Side-chain chemistry of a minibinder against an actinomycete short-subunit dehydrogenase

The chosen site on this short-subunit dehydrogenase from Actinomycetes poses two chemical problems at once. An exposed strand offers backbone groups that need hydrogen-bond partners, while the neighbouring helices present a largely nonpolar face bordered by arginines. A binder has to pair with the one and cover the other. All structures and binding effects described here are predicted by computation, not measured in a laboratory.

The target sequence is: MTVVITGASSGIGRATALAFARRGDQVVLAGRSRTSLDHVARECRDLGAPATVAPTDVSDPRQVDSLLDFATTGSGKVDLVVHCAAVVAYGRFDEVPADVYERVLRVDVDGTVQVARAALRRFEDQGSGQLVLFGSVLGKIAPPFMSAYVTSKWAVHGLARALQTEYRDRPAIHVSLVVPGAVDTPVYEHAGNYAGRAAQPPPPVASADKVAAAVVRLADRPRREVNIGLANTVMELGFRFLPAVYDALVTPMMKRLGLTRTPVGPTPGNVFEPRR

The starting design, a minibinder of 69 residues, is: DDDDNYIDGIGDPENNEQIDRMFEFWEDELDEMEAKAISEGASDGAIARVANMKKQLAAYKAFVKKMQQ

Predicted complex (target, then binder):
């Protein structure tokens, strides 16, 4: 298979690239840091897989179109696009700088639109393909201190469902949504942060390798949606059907489990520029 | 539609234990809310609202136990 992975330099994207590389699949690694992508490409090649690097800012539609054109150069076909690129910012709604807030939406929402458009146009030309989008439990519930990211993931969930209904008349083209909860990745250290406290993954926490394995299974058997663990469903149903309980509990949970006692000064993290 | 909406890791003992700890945390928070409301002399209605949330959470916990296989 030829697999295009955005957000491939770290976290879920890197783990996904390695999981496909272990199968001998060709991986095309997209992201904002060429240096970090080169390191992942070397790891994939050490596993015996063909790996190429395509530095790409997903918020720029020309760069996304170039990515898909580049990905077809070898086999002439792209079988799978896995869109993992996202940025996060923590803070009260009015304390996150407006430009940081806007940039989160531009990367997470507009970037997903650009990748989905480019991928699905390519799949129409091929007559087949699969797009895997990444949601979050935060696309199903709404904790405080993360409203830019929550907004973006609710939009991604809406987009995924809309595309799934629209592409029903193309049975060889699949749009799948992966919904993780907390995952042990550098995203918490790299996030924009205006909350005064360092962020952490609230339990339950999945490994990036567990999420990547689910993506590999999804590539073999397409599904509408895969939730990584039952906890996401527990929180979603509680949010939907027990709103008074949810409202009473979500802020203590976020303050005690999603933020640490470690002070942190204001930072845009990787929202504008990749972390080295 | 069950095949199209999949929950990965159903029945995993480690995931089930983590869900159980989530409920313990939530139960403790509501217990603290109730105790604080009583100690601060909150109205009977405010205390009853917390008691009702505790009942809702307990019923929900029982429902989730059935899902955990």
């Amino acid at each position: 298979m030829t697999v295009v992975i955005t957000g491939a330099s770290s976290g879920i994207g890197r783990a996904t690239a390695l999981a496909f590389a272990r199968r001998g699949d060709q991986v095309v690694l997209a992201g904002r840091s060429r240096t970090s992508l080169d390191h992942v490409a070397r790891e994939c090649r050490d596993l015996g897989a063909p790996a190429t690097v395509a530095p790409t800012d997903v918020s720029d539609p020309r760069q996304v179109d170039s990515l898909l054109d580049f990905a077809t150069t070898g086999s002439g076909k792209v079988d799978l696009v896995v869109h993992c690129a996202a940025v996060v910012a923590y803070g009260r709604f009015d304390e996150v700088p407006a430009d940081v807030y806007e940039r989160v939406l531009r990367v997470d929402v507009d970037g997903t639109v650009q990748v989905a458009r480019a991928a699905l146009r390519r799949f129409e030309d091929q007559g087949s393909g699969q797009l895997v989008l990444f949601g979050s439990v935060l696309g199903k519930i709404a904790p405080p201190f993360m409203s830019a990211y929550v907004t973006s993931k609710w939009a991604v969930h809406g987009l995924a469902r809309a595309l799934q209904t629209e592409y029903r008349d193309r049975p060889a083209i699949h749009v799948s949504l992966v919904v993780p909860g907390a995952v042990d990745t550098p995203v918490y250290e790299h996030a924009g942060n205006y909350a005064g406290r360092a962020a952490q993954p609230p339990p339950p926490v999945a490994s990036a390798d567990k999420v990547a394995a689910a993506v590999v299974r999804l590539a073999d058997r397409p599904r509408r949606e895969v939730n990584i663990g039952l906890a996401n469903t527990v929180m979603e149903l509680g949010f939907r059907f027990l709103p008074a309980v949810y409202d009473a509990l979500v802020t203590p949970m976020m303050k005690r489990l999603g933020l640490t006692r470690t002070p942190v000064g204001p930072t845009p993290g990787n929202v504008f520029e990749p972390r080295r | 539609d069950d095949d199209d909406n999949y929950i990965d890791g159903i029945g995993d003992p480690e995931n089930n234990e983590q869900i159980d700890r989530m409920f313990e945390f939530w139960e403790d928070e509501l217990d603290e809310m109730e105790a604080k409301a009583i100690s601060e002399g909150a109205s009977d209605g405010a205390i009853a609202r917390v008691a009702n949330m505790k009942k809702q959470l307990a019923a929900y916990k029982a429902f989730v136990k059935k899902m955990q296989q």

The binder lays a short strand along the target's strand and rests two helices on the nonpolar face. Below, residues numbered up to 69 are the binder's and those above 200 are the target's. Each mutant is made from, and compared with, the best design so far, which is initially the starting design.

Against the target, Met22→Leu with Phe25→Ala makes for a binder predicted to be essentially unchanged. In the first helix, Leu22 keeps methionine's contacts with Pro204 and Ala231 but loses Met235. Ala25 only grazes Met253, whereas phenylalanine covers Met253, Arg256 and Leu257. Glu29 now reaches Met253, which may partly compensate. Neither mutation is retained.

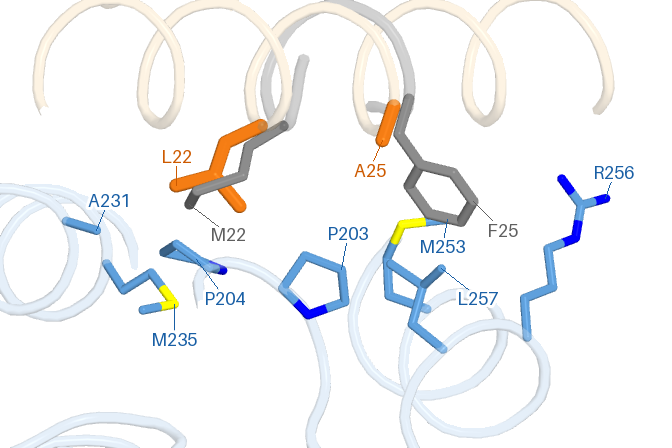
Met22→Leu and Phe25→Ala near Pro204, Met235 and Met253, with old side chains in gray, new ones in orange and target residues in blue. Each close-up shows one of several predicted models, with close polar atoms joined by dashes; the text counts only contacts that most of the models share.

Carrying Asp1→Glu and Asp12→Glu, the binder is predicted to bind about as well as before. Both loop mutations lengthen a side chain without changing its charge. Glu1 loses the salt bridge to Arg224, and Glu12 brushes Lys210 where aspartate has no lasting contact. An ion pair at a chain end, probably mobile and well solvated, seems to be worth little.

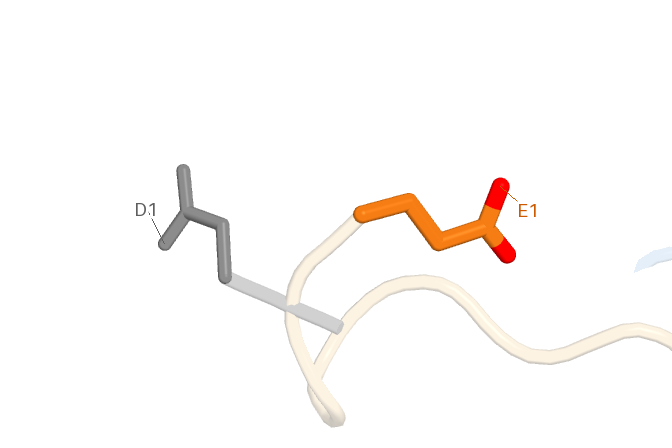
Asp1→Glu, with the old binder laid onto the new pose and no target residue near enough to be drawn.

Predicted binding under Asn5→Leu and Tyr60→Arg is severely impaired. The mutant cannot be placed reliably on the target, so only the old contacts offer clues. Asn5, in the strand, merely skims Arg224 and Glu225. Tyr60, in the second helix, lies against Val234, Leu237, Gly238 and Leu242 and hydrogen-bonds to the backbone of Val234 and Gly238. Putting a charge in this nonpolar spot is the likelier cause, though the mutations are not tested apart.

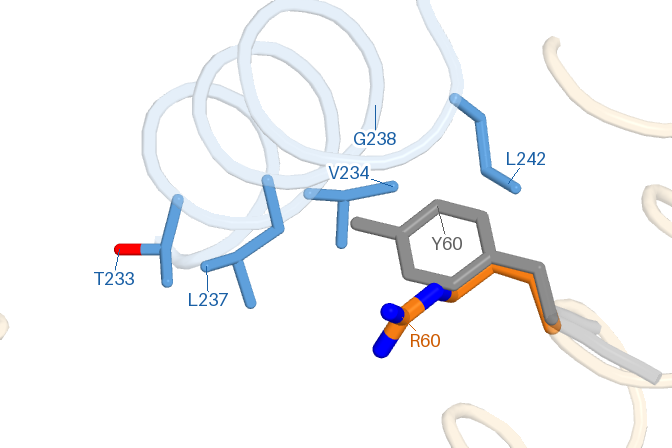
Tyr60→Arg, with target Val234, Leu237, Gly238 and Leu242.

Asp1→Glu with Phe25→Tyr makes for a binder of much the same predicted strength. The salt bridge to Arg224 again disappears. Tyr25 keeps only Leu257 of phenylalanine's partners, and Glu29 again takes up Met253. With the alanine result, this suggests that position 25 is undemanding.

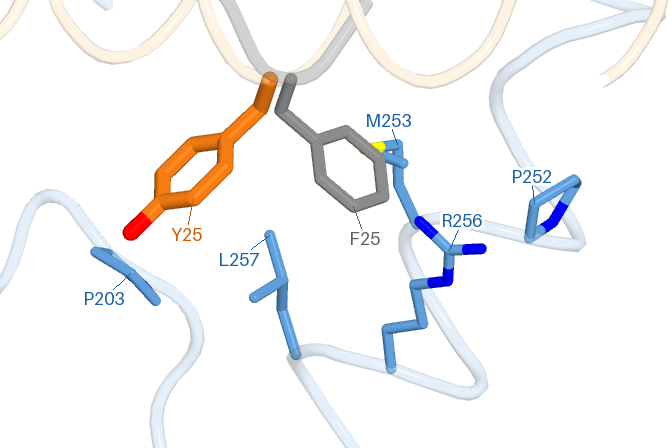
Phe25→Tyr, with target Met253, Arg256 and Leu257.

Carrying Ile19→Val and Gln56→Arg, the binder is roughly unchanged in predicted binding. Val19, in the first helix, preserves the contacts with Leu230 and Ala231 and, along with Met22, gains Val234, while Phe25 loses Leu257. In the second helix, Arg56 keeps Leu242 but gives up Val245. Valine is still branched and nonpolar, which plausibly lets it stand in for isoleucine.

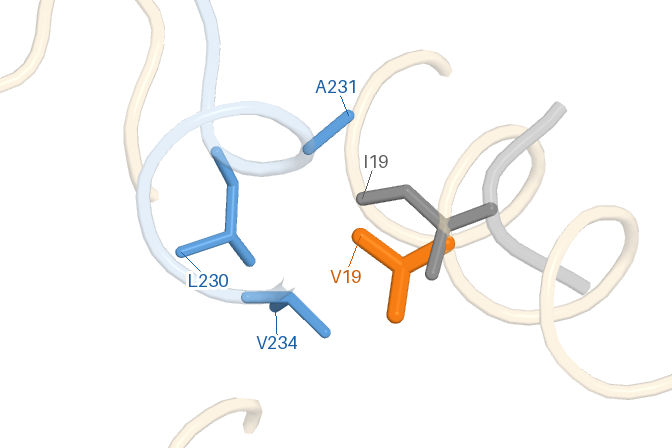
Ile19→Val, with target Leu230, Ala231 and Val234.

Binding under Asn5→Asp and Lys65→Glu is predicted to be preserved. Asp5 turns a glancing contact into a salt bridge with Arg224, but also sits close to the like-charged Glu225, so attraction and repulsion may cancel. Position 65, in the second helix, stays clear of the target with either charge.

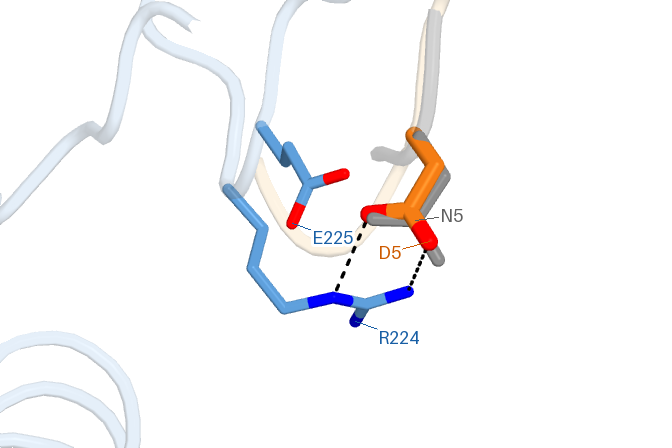
Asn5→Asp, with target Arg224 and Glu225.

Against the target, Asp3→Tyr with Asp8→Tyr makes for a binder predicted to be no better or worse. In the opening loop, Tyr3 forfeits a salt bridge to Arg221 and a backbone hydrogen bond with Arg223. In the strand, Tyr8 exchanges the salt bridge to Arg217 for packing against that residue and Ala214, while keeping Ile228 and the backbone pairing with Asn227 and Gly229. Ile7 loses Thr233. The ring's added surface may offset the lost ion pairs.

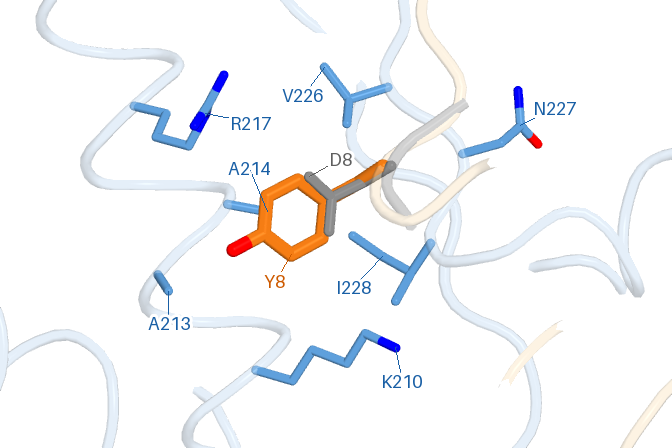
Asp8→Tyr, with target Ala214, Arg217 and Ile228.

Carrying Gln18→Trp and Tyr60→Asp, the binder is greatly impaired in predicted binding. No trustworthy bound structure emerges. Gln18, in the first helix, ordinarily rests on Pro204, where tryptophan might be too bulky, and aspartate cannot replace the ring that covers Val234, Leu237, Gly238 and Leu242. Two heavy losses now share a charged residue at position 60, which points to that position without isolating it.

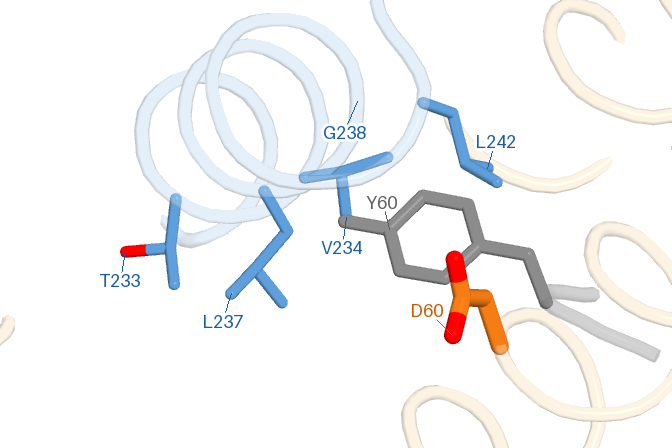
Tyr60→Asp, with target Val234, Leu237, Gly238 and Leu242.

Predicted binding under Ile7→Asp and Glu32→Lys is about the same. Asp7 trades the strand's packing against Gly229, Leu230 and Thr233 for a hydrogen bond to Asn227, and Asp8 loses Ile228. In the first helix, Lys32 replaces a salt bridge to Arg256 with a close approach of like charges. These changes look costly on balance, and the contacts do not explain why they are tolerated.

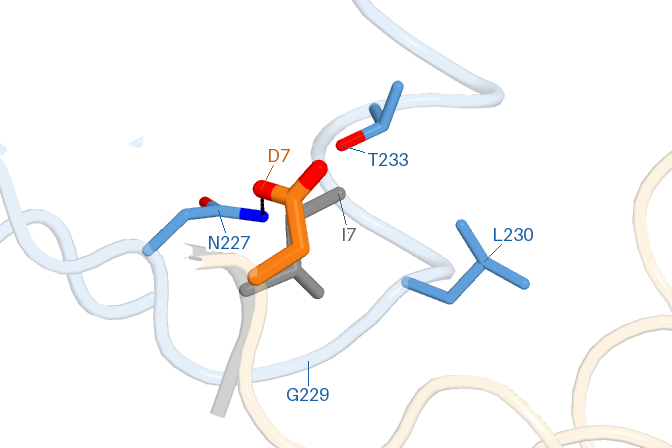
Ile7→Asp, with target Asn227, Gly229, Leu230 and Thr233.

Ile19→Thr with Met33→Gln makes for a binder with little predicted difference in affinity. The smaller, more polar Thr19 only brushes Leu230, Ala231 and Val234. Further along the same helix, Gln33 hydrogen-bonds to the backbone of Ala248, a residue that methionine simply leans on. Asn15, Met22 and Met53 gain contacts, while Tyr60 loses Leu237 and its hydrogen bond to Gly238. Gains and losses may balance, and the starting design remains the best design so far.

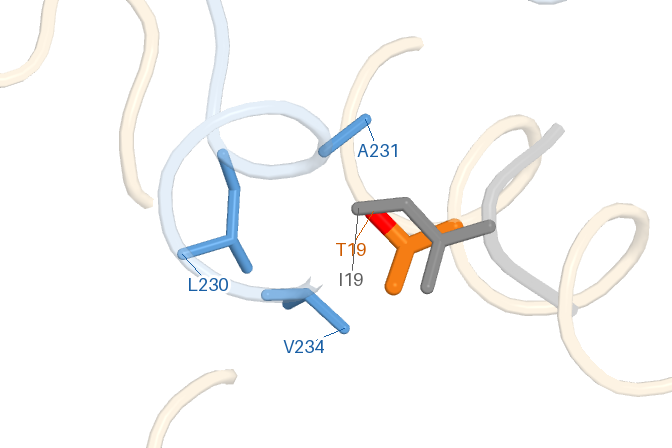
Ile19→Thr, with target Leu230, Ala231 and Val234.

Carrying Asp8→Glu and Ile10→Gln, the binder is improved in predicted binding. Glu8 keeps the salt bridge to Arg217, the contact with Ile228 and the backbone pairing, and its extra methylene brings it against Ala214 and Val226. In the following loop, Gln10 grazes Leu230 where isoleucine has no lasting contact, and Ile7 loses Thr233. Unlike tyrosine, glutamate adds packing while preserving the ion pair, a plausible source of the gain, although Gln10 may contribute. Both mutations are carried forward into the new best design so far.

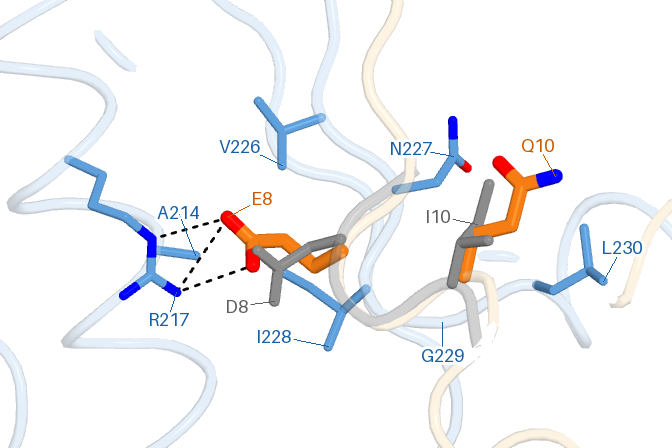
Asp8→Glu and Ile10→Gln, with target Ala214, Arg217, Val226, Ile228 and Leu230.

Binding under Asp2→Phe and Ile7→Tyr is predicted to be impaired. Phe2, in the opening loop, loses aspartate's faint contact with Arg223 and finds no other. Tyr7 moves from Gly229 and Leu230 to Asn227 and Thr233, and Glu8 loses Val226. Since aspartate at position 7 also gives up Leu230 without evident cost, the ring's bulk disturbing the strand, or an exposed phenylalanine, is a likelier explanation than that lost contact. The mutant is set aside.

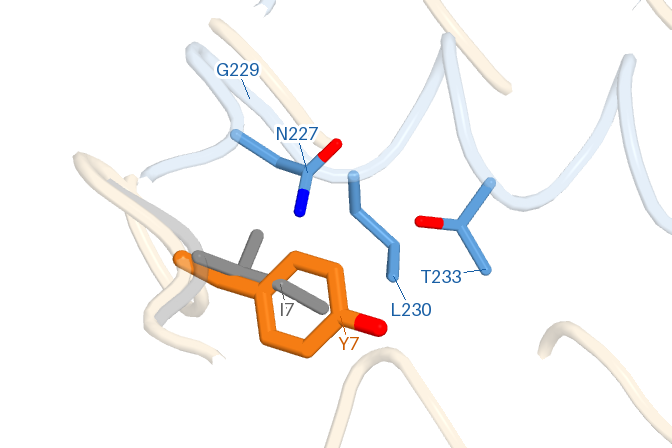
Ile7→Tyr, with target Asn227, Gly229, Leu230 and Thr233.

Against the target, Asn15→Asp with Met33→Gln makes for a binder predicted to be better. Asp15, early in the first helix, keeps asparagine's hydrogen bond to the backbone of Leu230, and a carboxylate may be the stronger acceptor. Gln33 again swaps packing against Ala248 for a hydrogen bond to its backbone. Gln10 settles onto Leu230, and Met53 gains Ala244. Gln33 brings no net gain when paired with Thr19, so the credit here cannot be divided. Both mutations join the best design so far.

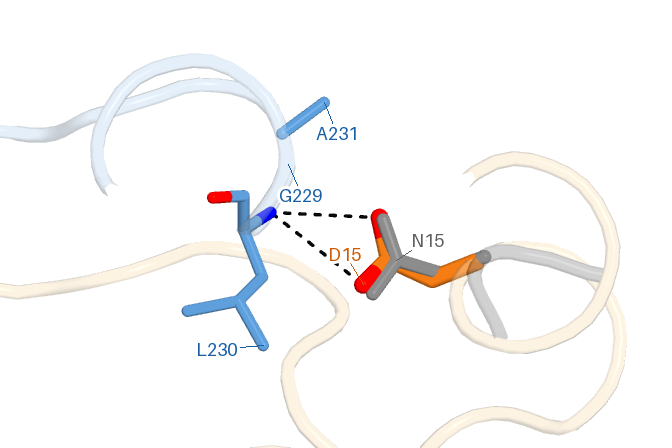
Asn15→Asp, with target Gly229, Leu230 and Ala231.

Carrying Met53→Lys and Lys54→Arg, the binder shows no clear change in predicted binding. Lys53, in the second helix, touches Ala244, Val245 and Ala248 just as methionine does, presumably through its hydrocarbon stem with the charge left in water. Position 54 stays off the target in both forms. Neither mutation is adopted.

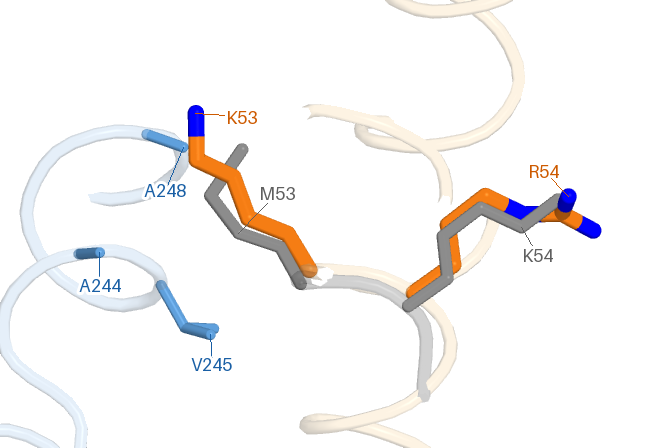
Met53→Lys and Lys54→Arg, with target Ala244, Val245 and Ala248.

Predicted binding under Asn5→Asp and Met22→Tyr is impaired. Asp5 again sits between Arg224 and Glu225, an arrangement tolerated earlier. Tyr22 keeps Pro204 and Met235 but leaves Ala231, reaching Met253 and Leu257 and hydrogen-bonding to the backbone of Pro203. Ile7 regains Thr233, but Gln10 loses Leu230, and both Glu29 and Glu32 lose their salt bridges to Arg256. The larger ring may shift the first helix, so that local gains are paid for elsewhere.

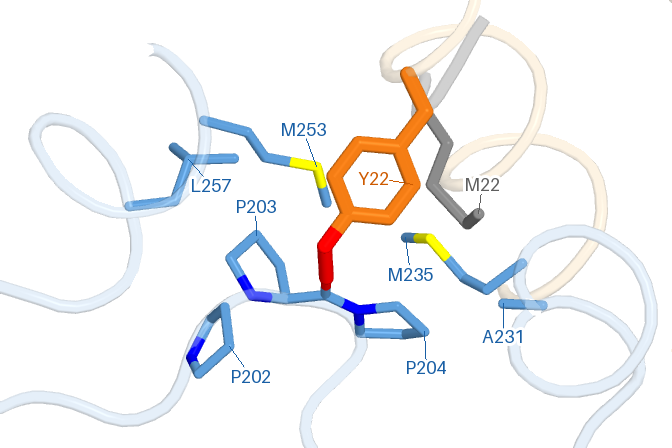
Met22→Tyr, with target Pro203, Pro204, Met235, Met253 and Leu257.

Met22→Arg with Leu30→Glu makes for a binder predicted to be worse. Arg22 abandons Pro204, Ala231 and Met235 for Leu257 and a hydrogen bond to the backbone of Pro203. In the same helix, Glu30 only skims Val245 and Leu249, whereas leucine sits firmly on Leu249. Asp15 exchanges its hydrogen bond to Leu230 for a salt bridge to Lys210, and Gln68 gains Leu230 as Gln10 loses it. Both mutations bring charge to nonpolar surface, and either could be responsible.

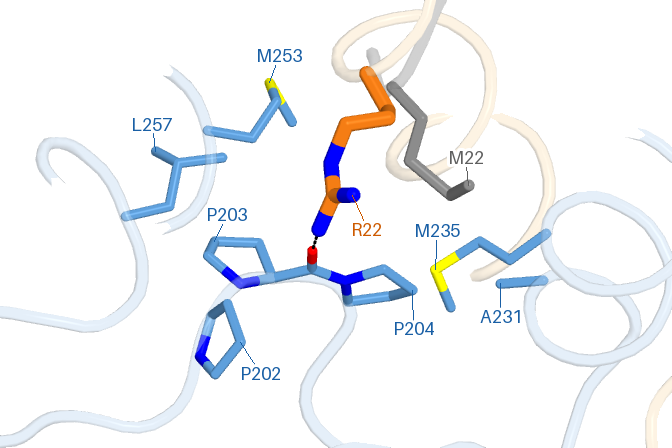
Met22→Arg, with target Pro203, Pro204, Ala231, Met235 and Leu257.

Carrying Gln10→Trp and Phe63→Tyr, the binder is predicted to perform about equally. Trp10 rests on Leu230 as glutamine does, finding no further partner for its ring. In the second helix, Tyr63 loses a marginal contact with Leu237. Glu32 also parts from Arg256 and Met67 from Leu230, apparently at little cost. Neither mutation is kept.

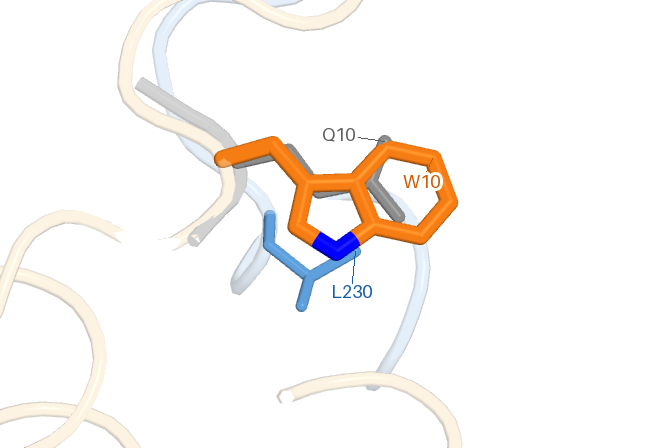
Gln10→Trp, with target Leu230.

The best design overall carries Asp8→Glu, Ile10→Gln, Asn15→Asp and Met33→Gln. Its interface is modelled with confidence, and it is predicted to bind better than the starting design.

Its sequence is: DDDDNYIEGQGDPEDNEQIDRMFEFWEDELDEQEAKAISEGASDGAIARVANMKKQLAAYKAFVKKMQQ

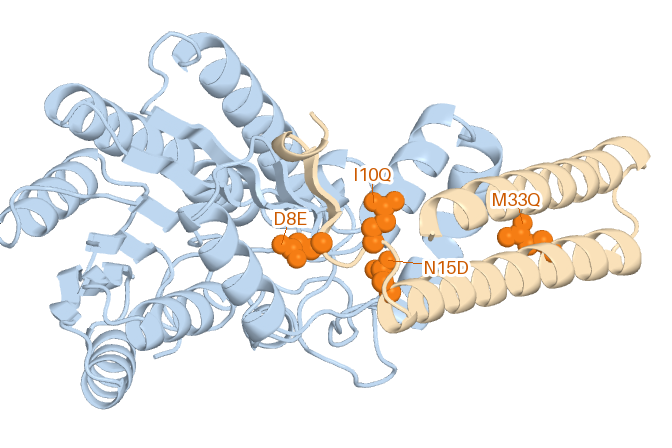
The whole final complex, with the target in pale blue, the binder in pale orange and side chains that differ from the start as orange spheres.

The predictions favor a binder that pairs its backbone with the target's strand through positions 4, 6 and 8 and keeps the helical face covered with nonpolar side chains. Tyr60 appears especially important, combining a ring with hydrogen bonds to the target's backbone. Position 22 suits methionine or leucine against Pro204 and Ala231. Phe23, Trp26 and Leu30 complete the cover over Val234, Met235, Leu249 and Met253, although the first two are never varied.

Around this core, the predictions favor glutamate at position 8, long enough to pack while pairing with Arg217, together with glutamine at 10. They also favor aspartate at 15 together with glutamine at 33, each hydrogen-bonded to the target's backbone. Positions 1, 25, 32 and 53 appear permissive, and individual salt bridges at the rim seem dispensable. Because every mutant carries paired changes, the warnings are inferences: avoid charge at position 60 above all, tyrosine or arginine at 22, and probably charge at 30 and aromatic bulk at 2 or 7.